# Pairing a minibinder with a bacterial VOC domain protein

This site asks a binder to satisfy different kinds of chemistry side by side. A β-strand offers backbone hydrogen bonds, but its acidic side chains lie close to hydrophobic patches, so nonpolar groups must be buried without leaving charges poorly partnered. The target is a bacterial VOC domain-containing protein, and the binder is an 81-residue minibinder.

Target sequence: MVDCNDLERAVGFWKDLLGLEEKARFPGYVFLGRVSPKGPRLAFQQVPEPKTVKNRVHLDLEAEDPKAVVARAISLGASHLADHEMPGIRWTVMADPEGNEFCIAALG

Starting binder: MILDVYYENEQFEEEVEEHSPNTYTVYIEDARGNPYTFYVNDDDGRVDAKTVVDDDGEVRRVPFKVRRHLYAILERLRRRR

Computed backbone of the complex, before any changes:
């Protein structure tokens, strides 16, 4: 469950980035399809609090072309926060329009 | 464009056994209890963590967050040397 202040903005971003369909909607809640064939559904809850805690669900996007995914995420309203590298592994940290952090990395 | 999506808590349990300099068995367990066992030779710093072989002999892909945790463990071990 992703907490968001602007429900429609958060839903719109993730729906377009991941190519998901809306499956259910209730007052203050939206449920999208599964994030991967065997994965969980992505769900949103509107909350009044601004983001102040780092213990939220953190998505990792693994892509064959992570730079293309970063560019697409930015075009949809994401912010680039950081690039990280350790020997053998690299990833990019992004924030969605609500300030939720997620990572983009190469597949494998 | 996006080939795989994971979600997880960043809670891992790990154990490390050193057999000789730069030779380790590294066990990592994710928050769901999925085990990943790596047999590591870090002589040249080129450790491939993309897959593991499970107890049934099946090759399984290692998720990004587990790979990142392994490399963080290896960085700690390198600094002790």
């Amino acid at each position: 469950m992703v907490d968001c202040n602007d429900l429609e903005r958060a839903v719109g971003f993730w729906k377009d980035l991941l190519g998901l369909e809306e499956k259910a909607r209730f007052p203050g809640y939206v449920f999208l399809g599964r994030v991967s064939p065997k994965g969980p559904r992505l769900a949103f809850q509107q909350v009044p609090e601004p983001k102040t805690v780092k213990n939220r669900v953190h998505l990792d996007l693994e892509a064959e072309d992570p730079k293309a995914v970063v560019a697409r995420a930015i075009s949809l309203g994401a912010s680039h926060l950081a690039d990280h590298e350790m020997p053998g592994i690299r990833w990019t940290v992004m924030a969605d329009p609500e300030g939720n952090e997620f990572c983009i990395a190469a597949l494998g | 464009m996006i080939l795989d999506v994971y979600y997880e808590n960043e809670q891992f349990e790990e154990e490390v056994e050193e057999h000789s300099p730069n030779t380790y068995t590294v066990y990592i367990e994710d928050a769901r209890g999925n085990p990943y066992t790596f047999y590591v030779n870090d002589d040249d710093g080129r450790v491939d963590a993309k897959t593991v072989v499970d107890d049934d002999g099946e090759v399984r892909r290692v998720p990004f967050k587990v790979r990142r945790h392994l490399y963080a463990i290896l960085e700690r071990l390198r600094r002790r040397r």

All structures and binding changes here come from computation, and none was measured in the lab. At the start, the binder's first strand pairs with target Asp60 and Glu62, while its helix lies against target Met86, Ile89 and Trp91. Each variant is compared with the parent, the best design up to that point.

## The first strand, its loop and the helix

Q: What does N9D do in the loop after the binder's first strand?

A: Predicted binding is essentially unchanged. Neither Asn9 nor Asp9 touches the target steadily, so the added charge has no evident partner. The mutation is not kept.

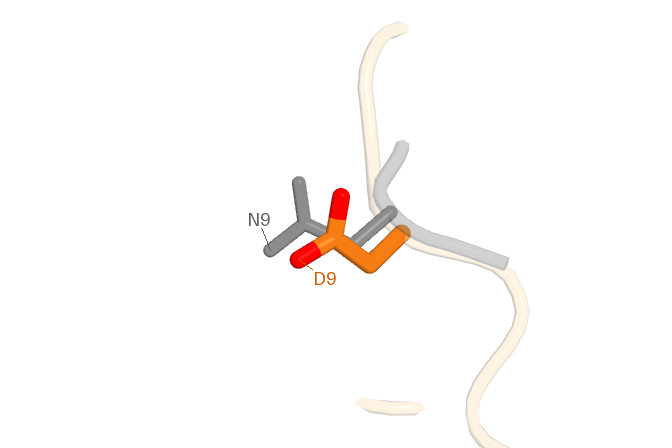
N9D is shown with no target residue near enough to draw; close-ups use gray for the old side chain, orange for the new and blue for the target. Each close-up shows one of several predicted models, with close polar atoms joined by dashes; the description keeps to bonds found in a majority of the models.

Q: What does K65R do in the binder's helix?

A: It is predicted to strengthen binding. Lys65 packs against target Asp60 and forms a salt bridge with it, whereas Arg65 bridges to target Glu62. The longer side chain and broad guanidinium group may suit this acidic surface better. This variant becomes the parent.

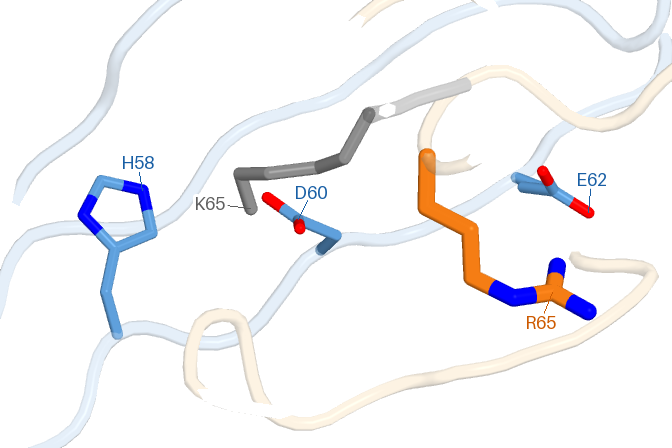
K65R is shown with target His58, Asp60 and Glu62.

Q: How does V5A in the first strand fare?

A: The predicted effect is neutral. Val5 rests on target Val35 and Leu61, and the smaller Ala5 on Leu18 and Val35. Binder Ile2 picks up the Leu61 contact, which may offset the loss. The parent stays.

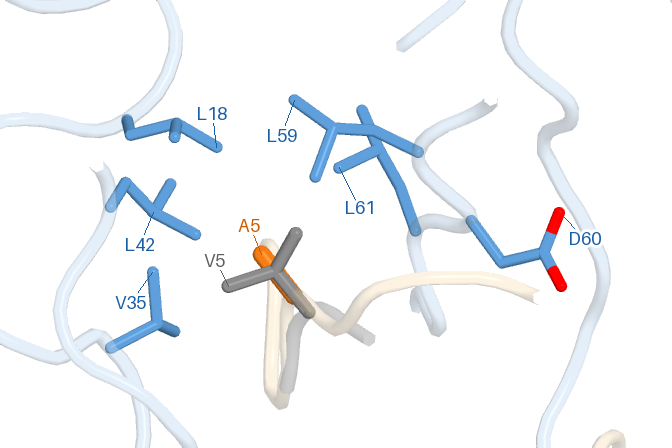
V5A is shown with target Leu18, Val35, Leu42 and Leu61 among its surroundings.

Q: What happens when N9D is made alongside the parent's Arg65?

A: This time the predicted effect is positive. Asn9 only grazes target Val57 and Asp9 has no steady contact, so local contacts do not explain the gain. N9D is carried forward.

The new parent is modelled with its strand in a different register, meaning that different residues face each other. Binder Ile2 now pairs with target Glu62, Glu8 pairs with target Arg56, and Met1 packs against target Leu61 and Val69.

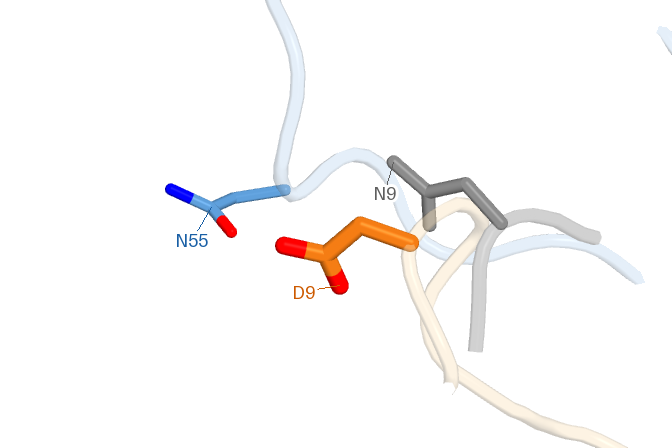
N9D is shown near target Asn55, with the old binder overlaid on the new pose.

Q: What follows from V5A/A72G, in the strand and helix?

A: The pair is predicted to weaken binding. Val5, now against target Pro40 and Val57, gives way to an alanine against Leu18 and Val35. Gly72 loses alanine's faint contact with target Met86 and may loosen the helix.

The binder also slips: Met1 leaves target Leu61 and Val69 to pair with Glu64, and Ile2 loses its backbone bond to Glu62. V5A alone was neutral only in an earlier parent, so neither mutation can be singled out. Both are dropped.

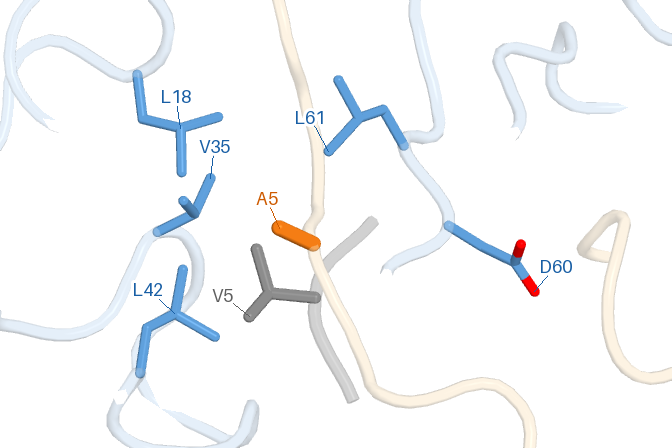
V5A is shown near target Leu18, Val35 and Leu61, with the old binder overlaid on the new pose.

Q: What about V5A/V59T, in the strand and a binder loop?

A: This variant is predicted to bind much more weakly and is set aside. Ala5 trades target Pro40 and Val57 for Val35, and the same slip appears. Binder residue 59 has no steady target contact as either valine or threonine. The shared V5A may favor slipping, but contacts do not explain the larger loss here.

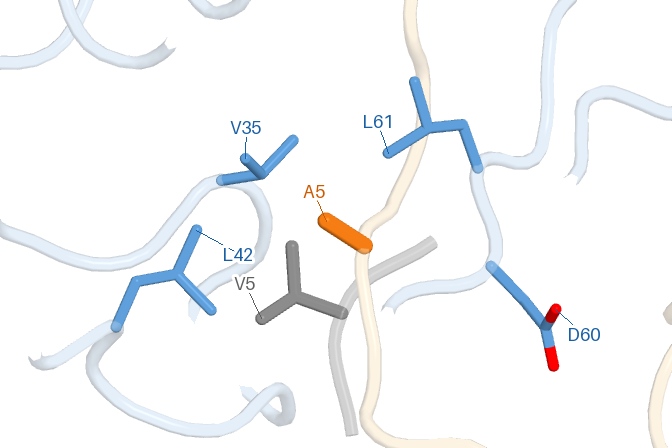
V5A is shown near target Val35, Leu42 and Leu61, with the old binder overlaid on the new pose.

## The acidic strand and neighboring loops

Q: How does E8D/Y71R, in the binder's loop and helix, affect binding?

A: The predicted effect is strongly negative. Glu8 pairs with the backbone of target Arg56 and packs on Arg56 and His58. With the binder slipped again, Asp8 pairs with His58 and sits near the like charge of target Asp60.

Tyr71 covers target Met86, Gly88 and Ile89, while Arg71 loses Met86 and hydrogen-bonds to the Pro87 backbone. Repulsion and poorer packing could both contribute. Neither mutation is kept.

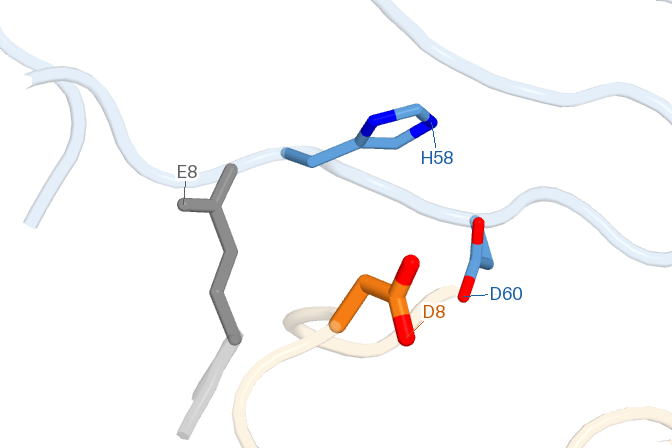
E8D is shown near target His58 and Asp60, with the old binder overlaid on the new pose.

Q: What does R61H/R67Y do in the helix and the loop before it?

A: The variant is predicted to bind more tightly and becomes the parent. Both arginines give up salt bridges to target Glu62. His61 hydrogen-bonds to Glu62 and packs against it, while Tyr67 loses arginine's bond to the target Ala106 backbone and only brushes Ile89 and Gly108.

Elsewhere, binder Met1 gains target Val35, Leu3 gains target Leu42, and Asp54 forms a salt bridge with target Lys38, although binder Lys50 and Phe64 each give up some packing. Less crowding of positive charge around Glu62 may let the binder settle better, but the two mutations' shares are unknown.

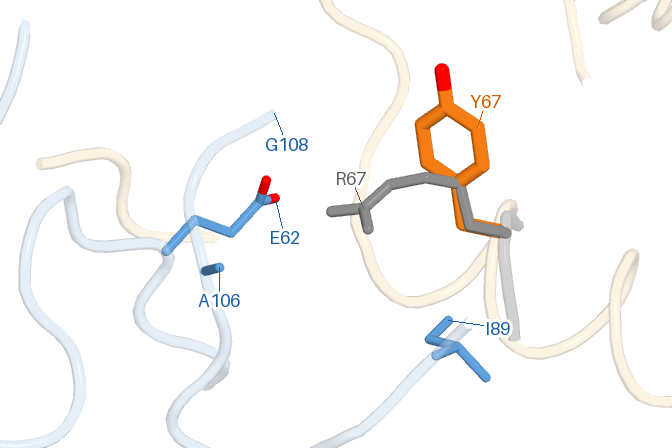
R67Y is shown with target Glu62, Ile89, Ala106 and Gly108.

## Side chains along the paired strand

Q: What is the effect of L3M in the binder's strand?

A: It is predicted to weaken binding sharply. Leu3 occupies a hydrophobic pocket formed by target Val35, Pro40, Leu42, Leu59 and Leu61. The methionine variant cannot be placed reliably, so its contacts are unknown. A flexible, unbranched chain may fit this pocket less well. Leu3 stays.

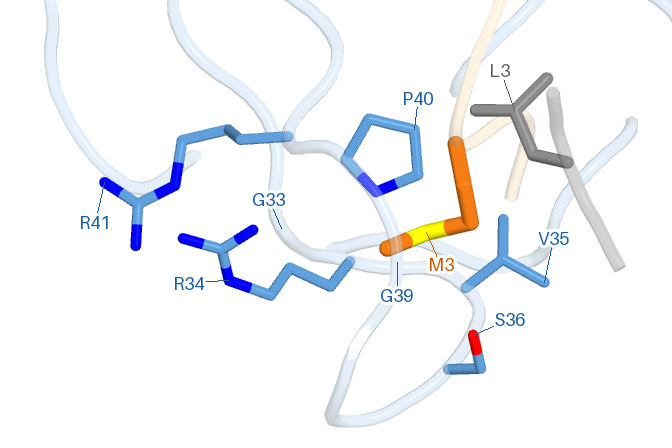
L3M is shown near target Val35, Ser36 and Pro40, with the variant overlaid on the parent's pose.

Q: How does D4Y/A72N, in the strand and helix, compare?

A: Much weaker binding is predicted. Asp4 pairs with the backbone of target Asp60 despite their like charges. Tyr4 instead pairs with target Glu62 and packs on Ser36, Glu62 and Leu107, and Asn72 loses the light touch on target Met86.

Binder Met1 again leaves its hydrophobic contacts. The shift may cost more than removing the repulsion gains, though either mutation could cause it. The parent is retained.

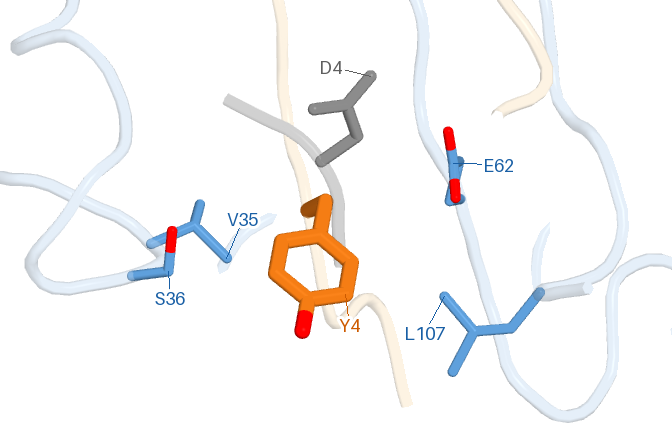
D4Y is shown near target Ser36, Glu62 and Leu107, with the old binder overlaid on the new pose.

Q: What does L3A do?

A: Its predicted effect is strongly negative. Of leucine's pocket contacts, Ala3 keeps only target Val35, probably leaving the space underfilled. Binder Tyr6 also loses a hydrogen bond to target Asp60, and a new salt bridge from Arg68 to Asp60 does not appear to compensate. Leucine is kept.

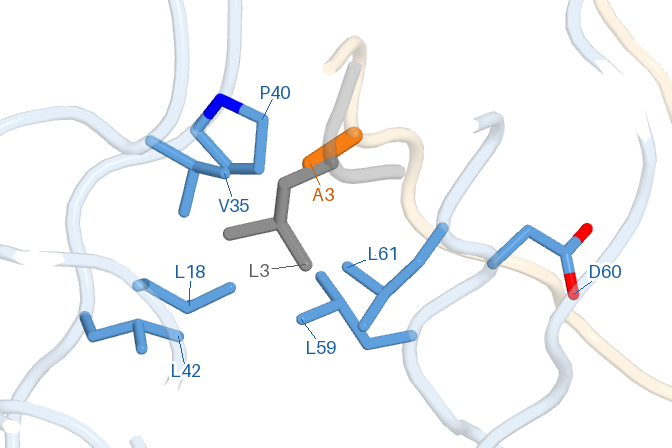
L3A is shown with target Val35, Pro40, Leu42, Leu59 and Leu61 among its surroundings.

Q: What does E8L do just beyond the strand?

A: Predicted binding weakens greatly, and the mutation is dropped. Leu8 still packs on target His58, but its backbone partner changes from Arg56 to His58 as the binder slips. The shorter Asp8 appeared in a similarly shifted pose, so glutamate's length and charge together may help hold this end beside the basic Arg56.

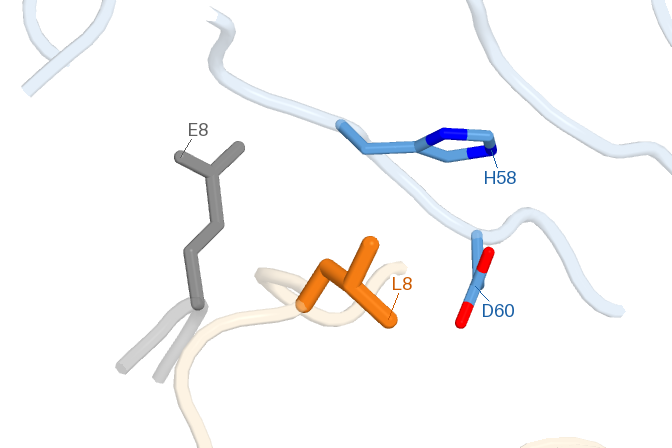
E8L is shown near target His58 and Asp60, with the old binder overlaid on the new pose.

Q: How does I2L in the strand fare?

A: It makes no appreciable difference to predicted binding. Both residues pair with the backbone of target Glu62 and pack on Leu107, suggesting that this spot tolerates either branching pattern. The parent keeps Ile2.

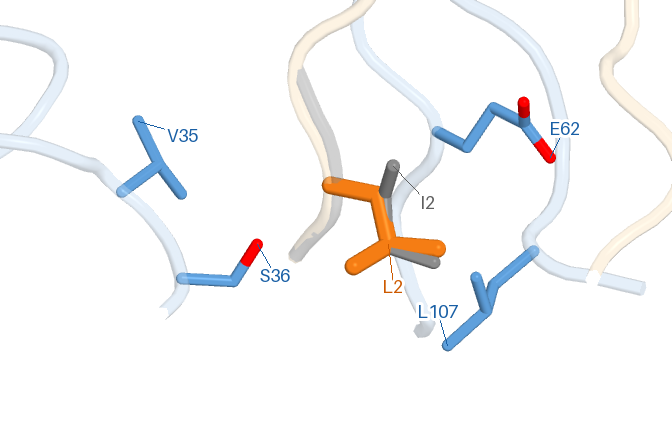
I2L is shown with target Val35, Ser36, Glu62 and Leu107.

Q: And L3I, one residue along?

A: This variant is predicted to bind far more weakly. Ile3 keeps target Val35 and Leu61 and gains Leu18, but loses Pro40, Leu42 and Leu59. Isoleucine matches leucine in size but branches closer to the backbone. Taken with the methionine and alanine results, this suggests that the pocket selects for shape as well as hydrophobicity. Leu3 remains.

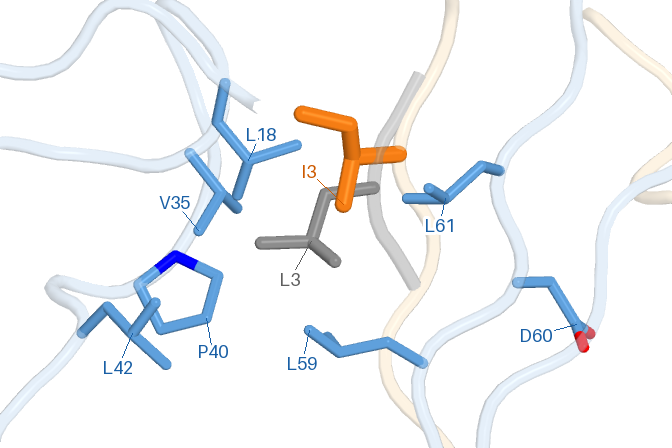
L3I is shown with target Leu18, Val35, Pro40, Leu42, Leu59 and Leu61.

## The binder's loops before the helix

Q: What comes of P63E, immediately before the helix?

A: The predicted effect is severely negative, and no dependable pose emerges. Pro63 makes only glancing contact with target Glu62. A glutamate could repel that residue, or losing proline's rigidity could unsettle the start of the helix, but neither idea can be checked against contacts. Proline is retained.

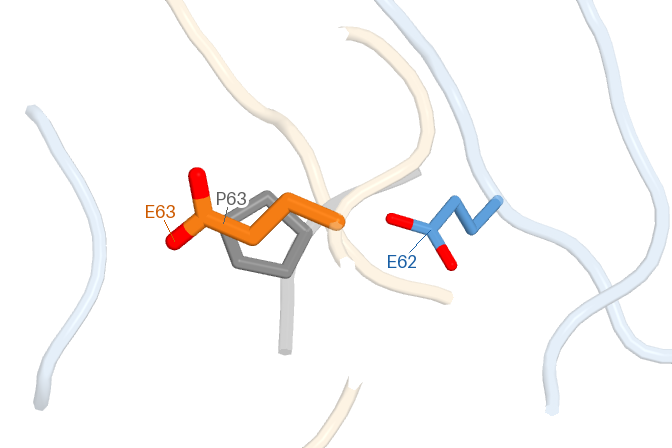
P63E is shown with target Glu62.

Q: What does D56S do in the binder's loop?

A: It is predicted to weaken binding. Asp56 packs against target Lys38 and forms a salt bridge with it, whereas the short, neutral Ser56 makes no steady contact. Losing that charge pair is the likely cost, and the parent stands.

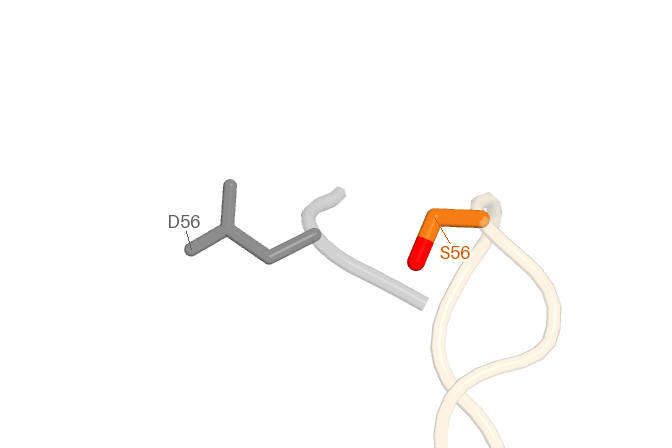
D56S is shown with the old binder overlaid on the new pose and no target residue near enough to draw.

## The whole interface

The best design carries N9D/R61H/K65R/R67Y. It has a confidently modelled interface and is predicted to bind much more tightly than the starting binder.

Final binder: MILDVYYEDEQFEEEVEEHSPNTYTVYIEDARGNPYTFYVNDDDGRVDAKTVVDDDGEVRHVPFRVYRHLYAILERLRRRR

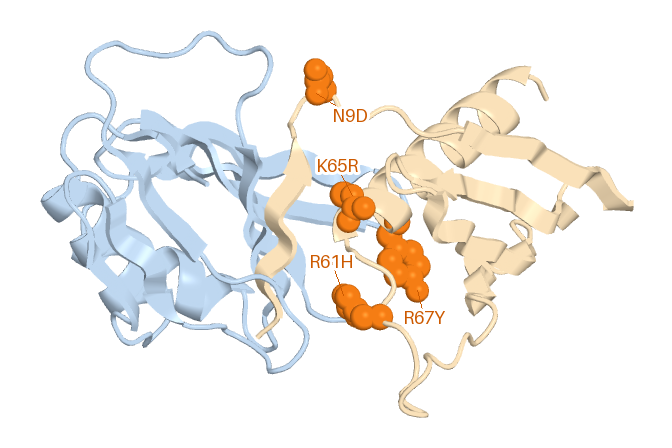
The final complex shows the target in pale blue, the binder in pale orange and the mutated side chains as orange spheres.

The predictions favor a binder strand held in one register, with Ile2, Asp4, Tyr6 and Glu8 pairing with target Glu62, Asp60, His58 and Arg56, respectively. They favor leucine specifically at binder position 3, flanked by Met1 against target Val35, Leu61 and Val69 and by Val5 against Pro40. Position 2 accepts isoleucine or leucine, while position 8 does best with glutamate.

Around the strand, the favored design offers Asp54 and Asp56 to target Lys38, and His61 to target Glu62. Binder Phe64 and Arg68 pack on target Trp91, and Phe64 and Tyr71 on Ile89. Asp9, Arg65 and Tyr67 arrive with predicted gains but make no firm contacts in the final model, so their roles are less clear.

The predictions argue against reshaping Leu3, replacing Pro63 with an acid near target Glu62, removing the charge of binder Asp56, or making changes that slide the strand out of register.